User: The target is thioredoxin-dependent peroxiredoxin from Streptomyces ipomoeae.

Target sequence: MSERLQPGDVAPAFTLPDADGNEVSLSDHKGRKVIVYFYPAALTPGCTKQACDFTDNLDLLAGAGYDVIGISPDTPEKLAKFREKESLKVTLLGDPDKQVLDAYGAFGEKKNYGKTYMGVIRSTIVVDEEGKVERALYNVRATGHVAKIIKDLGI

Starting nanobody: QVQLQESGGGLVQAGGSLRLSCAASRSLSFFDSMNWYRQPPGMQRELVATITRGGSTNYADSVKGRFTISRDRARNTVYLQMNSLKPEDTGVYYCNAARTNVFSGETVEYWGQGTQVTVSS

This is the structural model for those sequences.
């Protein structure tokens, strides 16, 4: 069970493949604020709502100084299908080994029908311009989350 | 609140073996690398072995072929298997974990208290 991040922590580094198989690194966003969000699985109803909501608000977020990256354990091939099917513009990265999910505290114990299993914890981490965690939100809801984060960031 | 705790040190005859352990209070995925250093008597601390988050390893020339760094992610533990020990391997062995802020280039390091290894002739 990985520990959760807290404001002021150095954001864990990553280099992960996007839907086209190209490597994208946290360092590519140096000097900008970055919303890094974690979701369980592409092509599922909640994860689709979240990705579409981020896509619909990308221009607003960019104008406020925020880049957006979504990370899941999906393969690049599945992410490509997800992007195409839903016309997504948000950057989606695959973490099939779950090492980045774990480093961000987004992989841990969950319950389903009274049984405990390890899974992705829907989370949103805001990284400031200096590479530090500004906000760390865990167990977030897929529905309404993007509107809530925009409001909480004062945008 | 990262804590690293070494164990497994002791007195061993030349040619013998020891296995050092380092238990971390956080998931090993939190760090960019886990490292073993040693400080021989009266000398500066020197890097012995590195394992990156991705599993790549590197060793000081003086220990290549004799020492092996490994890990157990489920137990948040890193190991140093030390074989064919020489008196020159005597020193305090420290566990080290590093994280780099990729925006600033600043590296944050975490250190254990160390465990003594003494190799007698």
């Amino acid at each position: 069970m990985s520990e959760r991040l807290q404001p002021g922590d150095v954001a864990p580094a990553f280099t992960l493949p996007d839907a086209d198989g190209n490597e994208v690194s946290l360092s590519d966003h140096k000097g900008r604020k970055v919303i890094v969000y974690f979701y369980p699985a592409a092509l599922t109803p909640g994860c689709t709502k979240q990705a579409c909501d981020f896509t619909d608000n990308l221009d607003l977020l960019a104008g406020a100084g925020y880049d957006v990256i979504g990370i899941s354990p999906d393969t690049p091939e599945k992410l490509a299908k997800f992007r195409e099917k839903e016309s997504l513009k948000v950057t989606l990265l695959g973490d099939p080994d779950k090492q980045v999910l774990d480093a961000y505290g987004a992989f841990g114990e969950k319950k389903n029908y009274g049984k405990t299993y390890m899974g992705v914890i829907r989370s949103t981490i805001v990284v400031d311009e200096e590479g530090k965690v500004e906000r760390a939100l865990y167990n977030v809801r897929a529905t309404g989350h993007v509107a809530k984060i925009i409001k909480d960031l004062g945008i | 609140q990262v804590q690293l705790q070494e164990s497994g040190g002791g007195l061993v005859q030349a040619g013998g073996s020891l296995r050092l352990s380092c238990a971390a209070s956080r998931s090993l995925s939190f760090f960019d690398s886990m490292n073993w250093y040693r400080q021989p008597p009266g000398m500066q601390r020197e890097l012995v072995a590195t394992i990156t988050r991705g599993g790549s390893t590197n060793y000081a020339d003086s220990v290549k072929g004799r020492f092996t760094i490994s890990r157990d992610r489920a137990r948040n533990t890193v190991y140093l298997q030390m074989n064919s020990l020489k008196p020159e391997d005597t020193g305090v062995y420290y566990c080290n974990a590093a994280r780099t802020n990729v925006f600033s280039g600043e590296t944050v390091e975490y250190w254990g208290q160390g465990t003594q290894v003494t190799v007698s002739s």

Reply: All structures and binding outcomes here are computed predictions, not measurements.

User: Numbering each chain sequentially, what does N101E+V102A do to the nanobody in the first trial?

Reply: It is predicted to destabilize the complex greatly. In the binder's CDR3, Asn101 lies against target Val10 and Gly131 and hydrogen-bonds to the Glu130 backbone, while binder Val102 rests on target Leu26 and Ser27. The variant cannot be placed reliably. Glutamate may suit those acidic surroundings poorly, and alanine offers less packing surface. The start remains the running best.

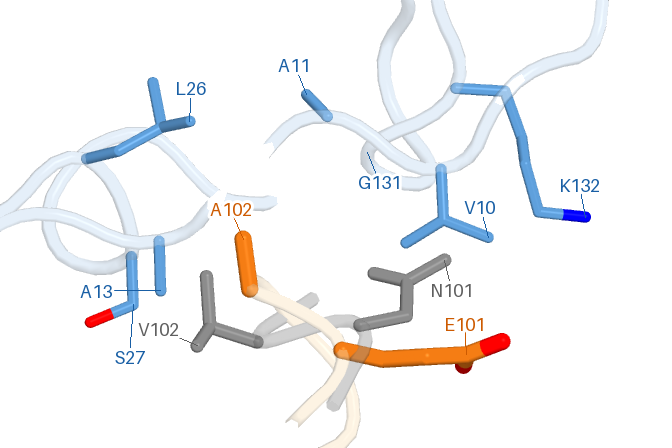
V102A and N101E near target Val10, Leu26, Ser27 and Gly131, with old side chains gray, new ones orange and target residues blue. The close-ups each come from a single predicted structure, whose polar contacts are dashed; only those that persist from model to model count as bonds in the text.

User: What about S29Y+R99A+N101A+F103L?

Reply: Predicted binding is sharply reduced. Binder Ser29 originally hydrogen-bonds to target Asp102, and binder Arg99 to the backbone of target Val10. Binder Phe103 sits among target Leu26, Ser27, His29, Lys30 and Glu129 through Gly131, its backbone bonding to Lys30. With these and binder Asn101 replaced together, no dependable pose emerges, and the cause cannot be singled out.

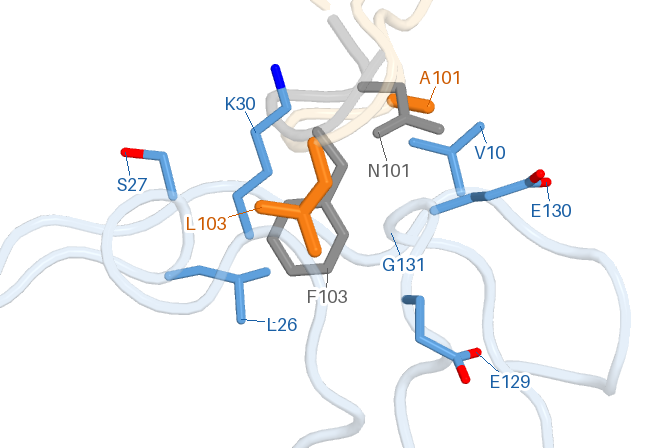
F103L and N101A beside target Val10, Leu26, Lys30 and Glu130.

User: How does N101W+F103Y fare?

Reply: The calculation strongly disfavors it and finds no settled binding position. Tryptophan replaces the small amide beside target Glu130 with a bulky ring system, while tyrosine adds a hydroxyl to the closely surrounded binder Phe103. Either could crowd the target loop.

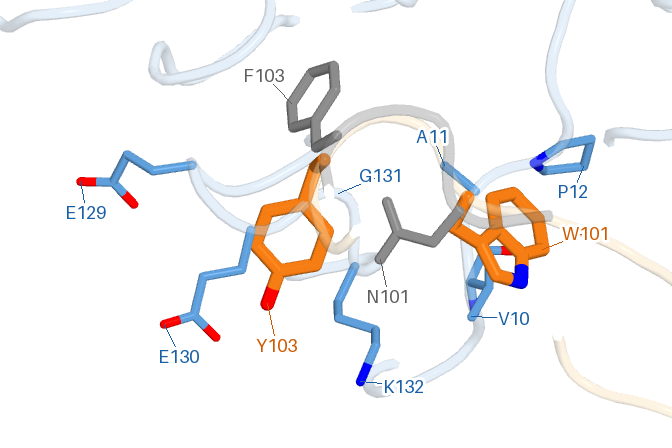
F103Y and N101W laid onto the earlier design's pose, near target Val10 and Glu129 through Lys132.

User: And R26K+R99V+F103D?

Reply: This variant is far less likely to bind, by the model. Binder Arg26 starts with a salt bridge and a backbone-directed hydrogen bond to target Glu3, but the new pose is too uncertain to show whether lysine keeps them. Valine shortens the side chain touching target Val10, and aspartate probably makes a poor substitute for a ring beside target Glu129 and Glu130.

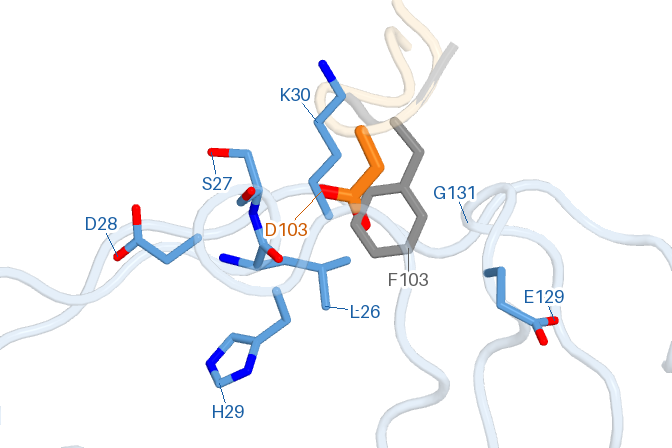
F103D with target Leu26 through Lys30, Glu129 and Gly131.

User: What happens with R53Y+F103D?

Reply: The modelled interface deteriorates severely, leaving no trustworthy arrangement. In the running best, Arg53 of the binder's CDR2 hydrogen-bonds to the backbone of target Ala13. Tyrosine may not reproduce that bond, and aspartate again trades broad aromatic packing for a negative charge near acidic residues.

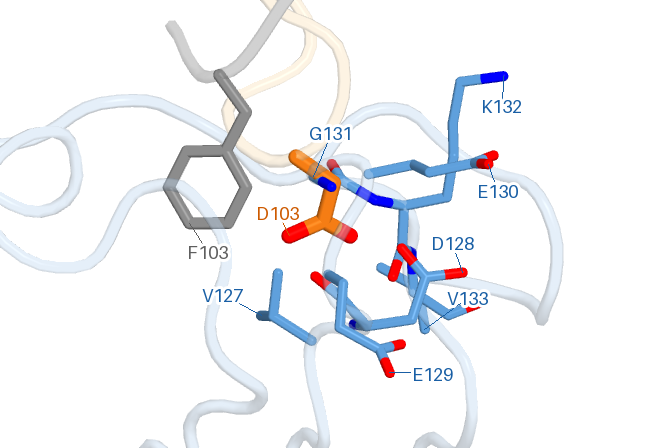
F103D overlaid on the earlier design's pose, with target Val127 through Val133.

User: What is the prediction for S27D+R99P+V102H+V108I?

Reply: Binding is expected to be much reduced. Binder Ser27 originally hydrogen-bonds to target Asp102, which aspartate could repel. Proline may distort CDR3, and histidine may fit poorly against target Leu26, whereas binder Val108 only grazes target Val10. Without a reliable pose, these remain inferences.

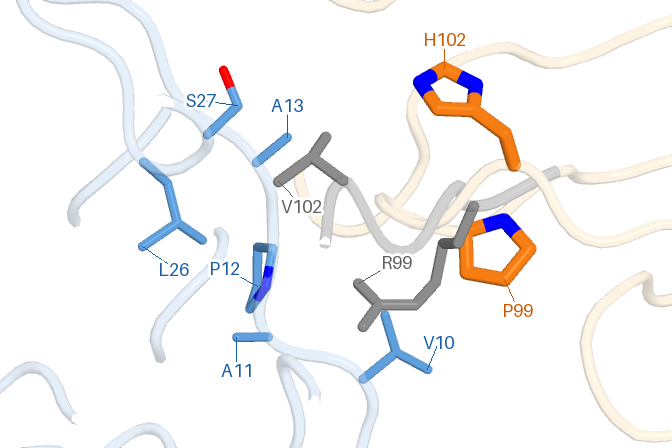
V102H and R99P laid onto the earlier design's pose, near target Val10, Ala13, Leu26 and Ser27.

User: How about G54F+N101V+F103M?

Reply: It is heavily disfavored by the calculation, with no clear docking position. Binder Gly54 only brushes target Gln99, so it has little contact to lose. In CDR3, valine lacks the amide that could bond to target Glu130, and flexible methionine may not fill the space as a flat ring does. The start is still the running best.

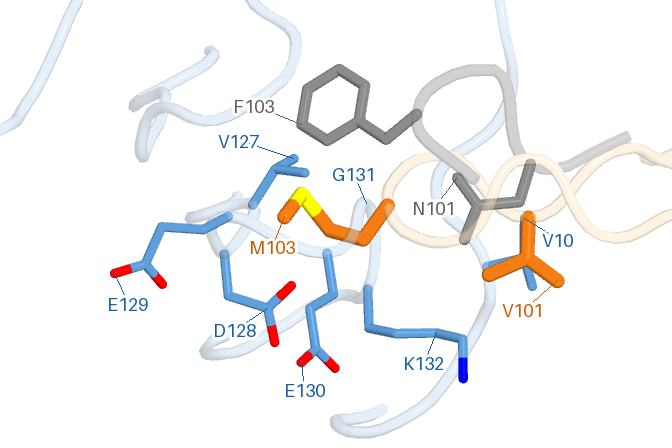
F103M and N101V overlaid on the earlier design's pose, with target Val10 and Val127 through Lys132.

User: What does F30I+R99A+T100I do?

Reply: Predicted binding is improved, and all three replacements enter the running best. Binder Ile30 touches target Leu5, as phenylalanine did. Binder Ala99 stays against target Val10 without arginine's hydrogen bond, and binder Ile100 skims target Val10 and Ala11.

Elsewhere, binder Arg26 gains a salt bridge to target Asp9 and contact with Gln6, and the backbone of binder Ser27 bonds to target Glu3. Binder Ser27 and Ser29 both lose their hydrogen bonds to target Asp102. This mixed exchange does not clearly explain the gain.

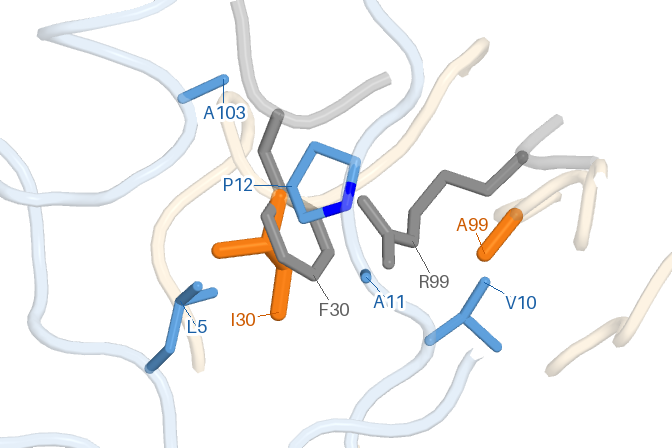
R99A and F30I near target Leu5, Val10, Pro12 and Ala103.

User: From there, what about S27A+R53Q+F103I?

Reply: The modelled interface deteriorates, so the running best stands. Binder Ala27 keeps the bond to target Glu3, which uses the binder's backbone. However, binder Gln53 loses arginine's contact with target Ala103, and binder Ile30 comes away from target Leu5. Binder Ile103 still reaches target Leu26, Lys30, Glu130 and Gly131, but no longer Ser27, His29, Val127 or Glu129, suggesting that it covers this patch less well than the ring.

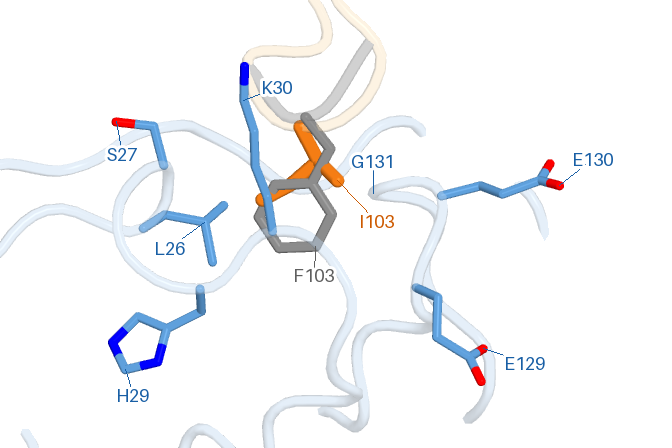
F103I among target Leu26, Ser27, His29, Lys30 and Glu129 through Gly131.

User: And L28I+I30F+V108E+E109D?

Reply: This set is predicted to stabilize the complex and becomes the running best. The restored binder Phe30 spans target Leu5, Asp9 and Pro12, where isoleucine reached only Leu5. Binder Glu108 keeps valine's contact with target Val10 and adds a salt bridge to Lys132. Binder positions 28 and 109 make no lasting contact before or after.

Binder Ser29 and Arg53 also regain their original hydrogen bonds, while Arg26 loses its links to target Glu3, Arg4 and Gln6 in part or whole. The wider packing and new charge pair plausibly help, though neither is tested alone.

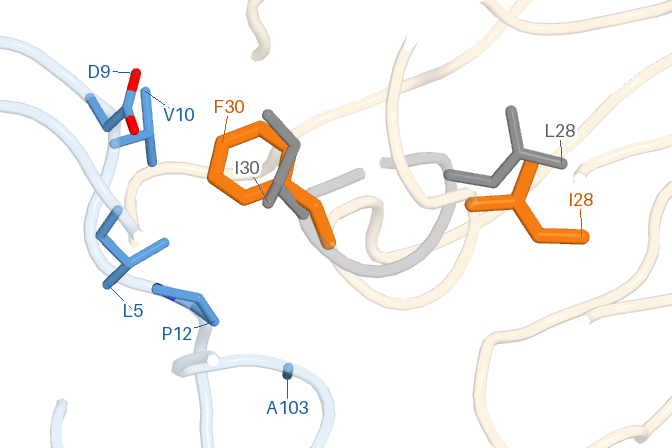
I30F and L28I with target Leu5, Asp9, Val10 and Pro12.

User: What comes of F30L+G54S+A98V+A99I?

Reply: It is less likely to bind, by the model, and is not kept. Binder Leu30 only grazes target Leu5, Pro12 and Ala103. Binder Ser54, Val98 and Ile99 leave the contacts at their positions much as before, but Glu108 loses both target Val10 and Lys132, and binder Arg53 leaves target Ala103. A regained salt bridge from binder Arg26 to target Glu3 apparently does not compensate.

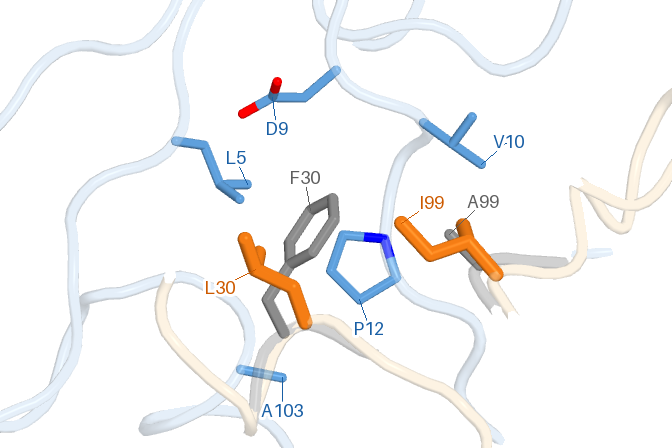
F30L and A99I near target Leu5, Asp9, Val10 and Pro12.

User: How does R53S+F103L compare?

Reply: Predicted binding falls steeply, and the binder's placement becomes uncertain. Serine is probably too short to reach target Ala13 and Ala103 as arginine does. Leucine remains hydrophobic but lacks the broad face that lies between target Leu26 and Glu130. Either loss could be responsible.

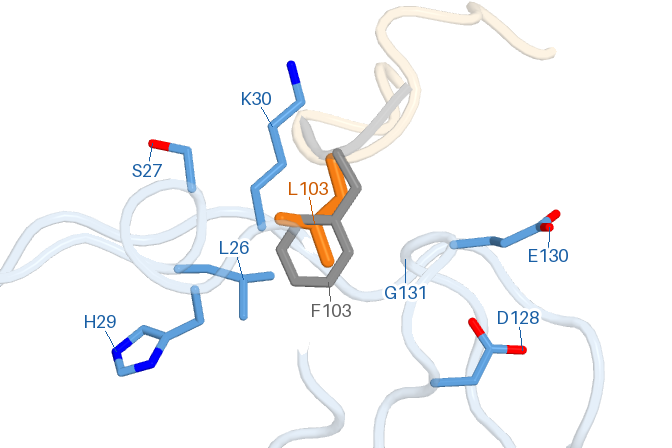
F103L beside target Leu26, His29, Lys30 and Glu130.

User: What about F30R+R53F+V102S?

Reply: It is predicted to destabilize the complex substantially, although a pose persists. Binder Arg30 forms a salt bridge with target Asp9 but gives up Leu5 and Pro12. Binder Phe53 lies against target Gln99 and Ala103 without the bond to Ala13, and binder Ser102 only skims target Ala13, Leu26 and Ser27. New charge pairs, including binder Arg26 with target Glu3, seem not to offset these losses.

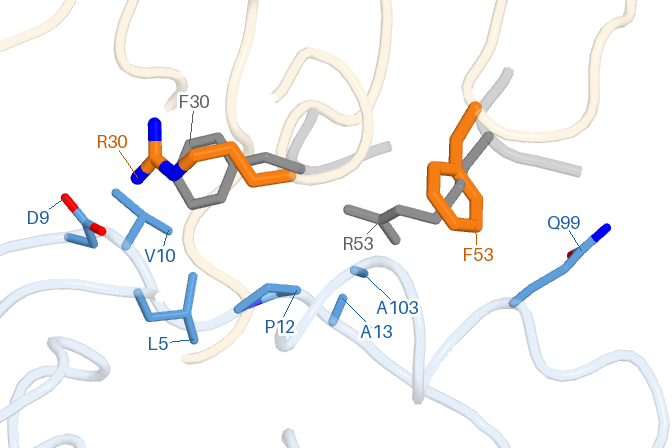
F30R and R53F with target Leu5, Asp9, Pro12, Ala13, Gln99 and Ala103.

User: And G54S+A99D+V102E+F103L?

Reply: The calculation disfavors it by a wide margin and yields no credible pose. Binder Ala99 and Val102 rest on target Val10 and Leu26 respectively, so acids there would probably pay a penalty for shedding water. The ring of binder Phe103 is also removed, while position 54 has only marginal contact to begin with.

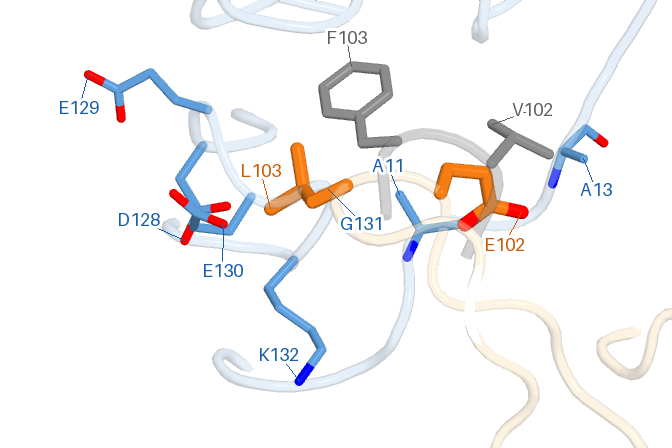
F103L and V102E laid onto the earlier design's pose, near target Ala11, Ala13 and Asp128 through Lys132.

User: What does S29K+N101Y+F103L give?

Reply: Predicted binding is greatly reduced, with no well-defined complex. In the running best, binder Ser29 bonds to target Asp102 and binder Asn101 to the backbone of target Glu130. Lysine and tyrosine may be too large to preserve those bonds, and leucine again offers less surface than phenylalanine.

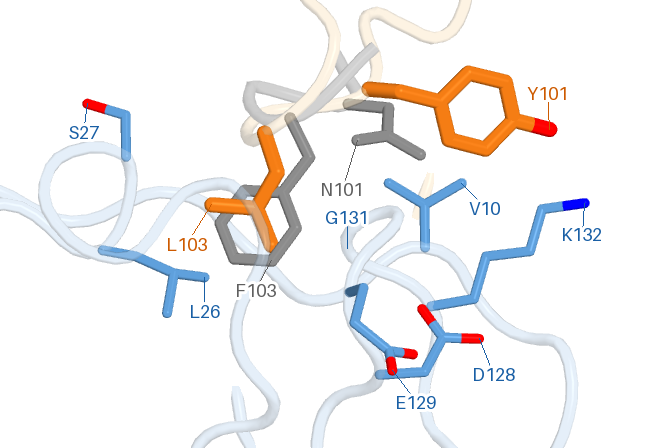
F103L and N101Y near target Val10, Leu26, Glu129 and Gly131.

User: How does S29A+F30Y fare?

Reply: The modelled interface improves, and both replacements are carried forward. Binder Tyr30 keeps the ring's contacts with target Leu5, Asp9 and Pro12 and adds a hydrogen bond to the Val10 backbone, presumably through its hydroxyl. Binder Ala29 still touches target Asp102 but loses serine's hydrogen bond. Binder framework residue Arg73 gains salt bridges to target Glu3 and Asp102, and binder Ser27 now bonds to Glu3 through its side chain instead of its backbone. The benefit cannot be assigned to either replacement alone.

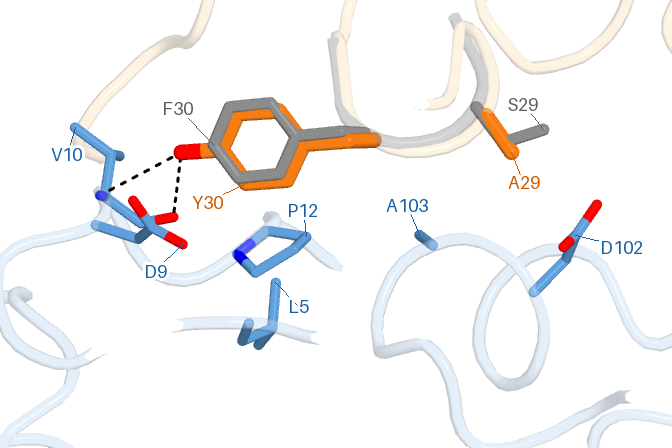
F30Y and S29A with target Leu5, Asp9, Val10, Pro12 and Asp102.

User: Which design is best overall?

Reply: The one carrying L28I+S29A+F30Y+R99A+T100I+V108E+E109D. The calculation favors it far above the start and models its interface with confidence.

Final sequence: QVQLQESGGGLVQAGGSLRLSCAASRSIAYFDSMNWYRQPPGMQRELVATITRGGSTNYADSVKGRFTISRDRARNTVYLQMNSLKPEDTGVYYCNAAAINVFSGETEDYWGQGTQVTVSS

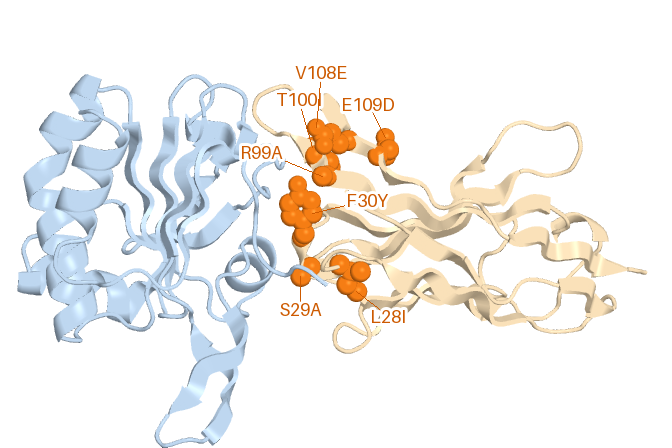
The whole final complex, with the target pale blue, the binder pale orange and side chains that differ from the start as orange spheres.

User: What does this target want from a binder?

Reply: The predictions favor a CDR3 with a small amide at 101 to bond to the backbone of target Glu130, a compact hydrophobic valine at 102 against target Leu26, and phenylalanine at 103 spanning target Leu26, Lys30 and the loop around Glu130. Every trial that alters these fares worse in the model, although always with several replacements at once.

At binder position 30, they favor an aromatic ring over target Leu5 and Pro12, with tyrosine also reaching the Val10 backbone. Alanine suffices at binder positions 29 and 99. Around these, the favored design pairs binder Arg26 with target Asp9, binder Arg73 with target Glu3 and Asp102, and binder Glu108 with target Lys132, while binder Arg53 bonds to the backbone of target Ala13.

The predictions argue against combinations that replace binder Arg53, Asn101 or Phe103, put acids at 99 or 101 through 103, shrink Val102 or make it polar, or trade the ring at 30 for a charge.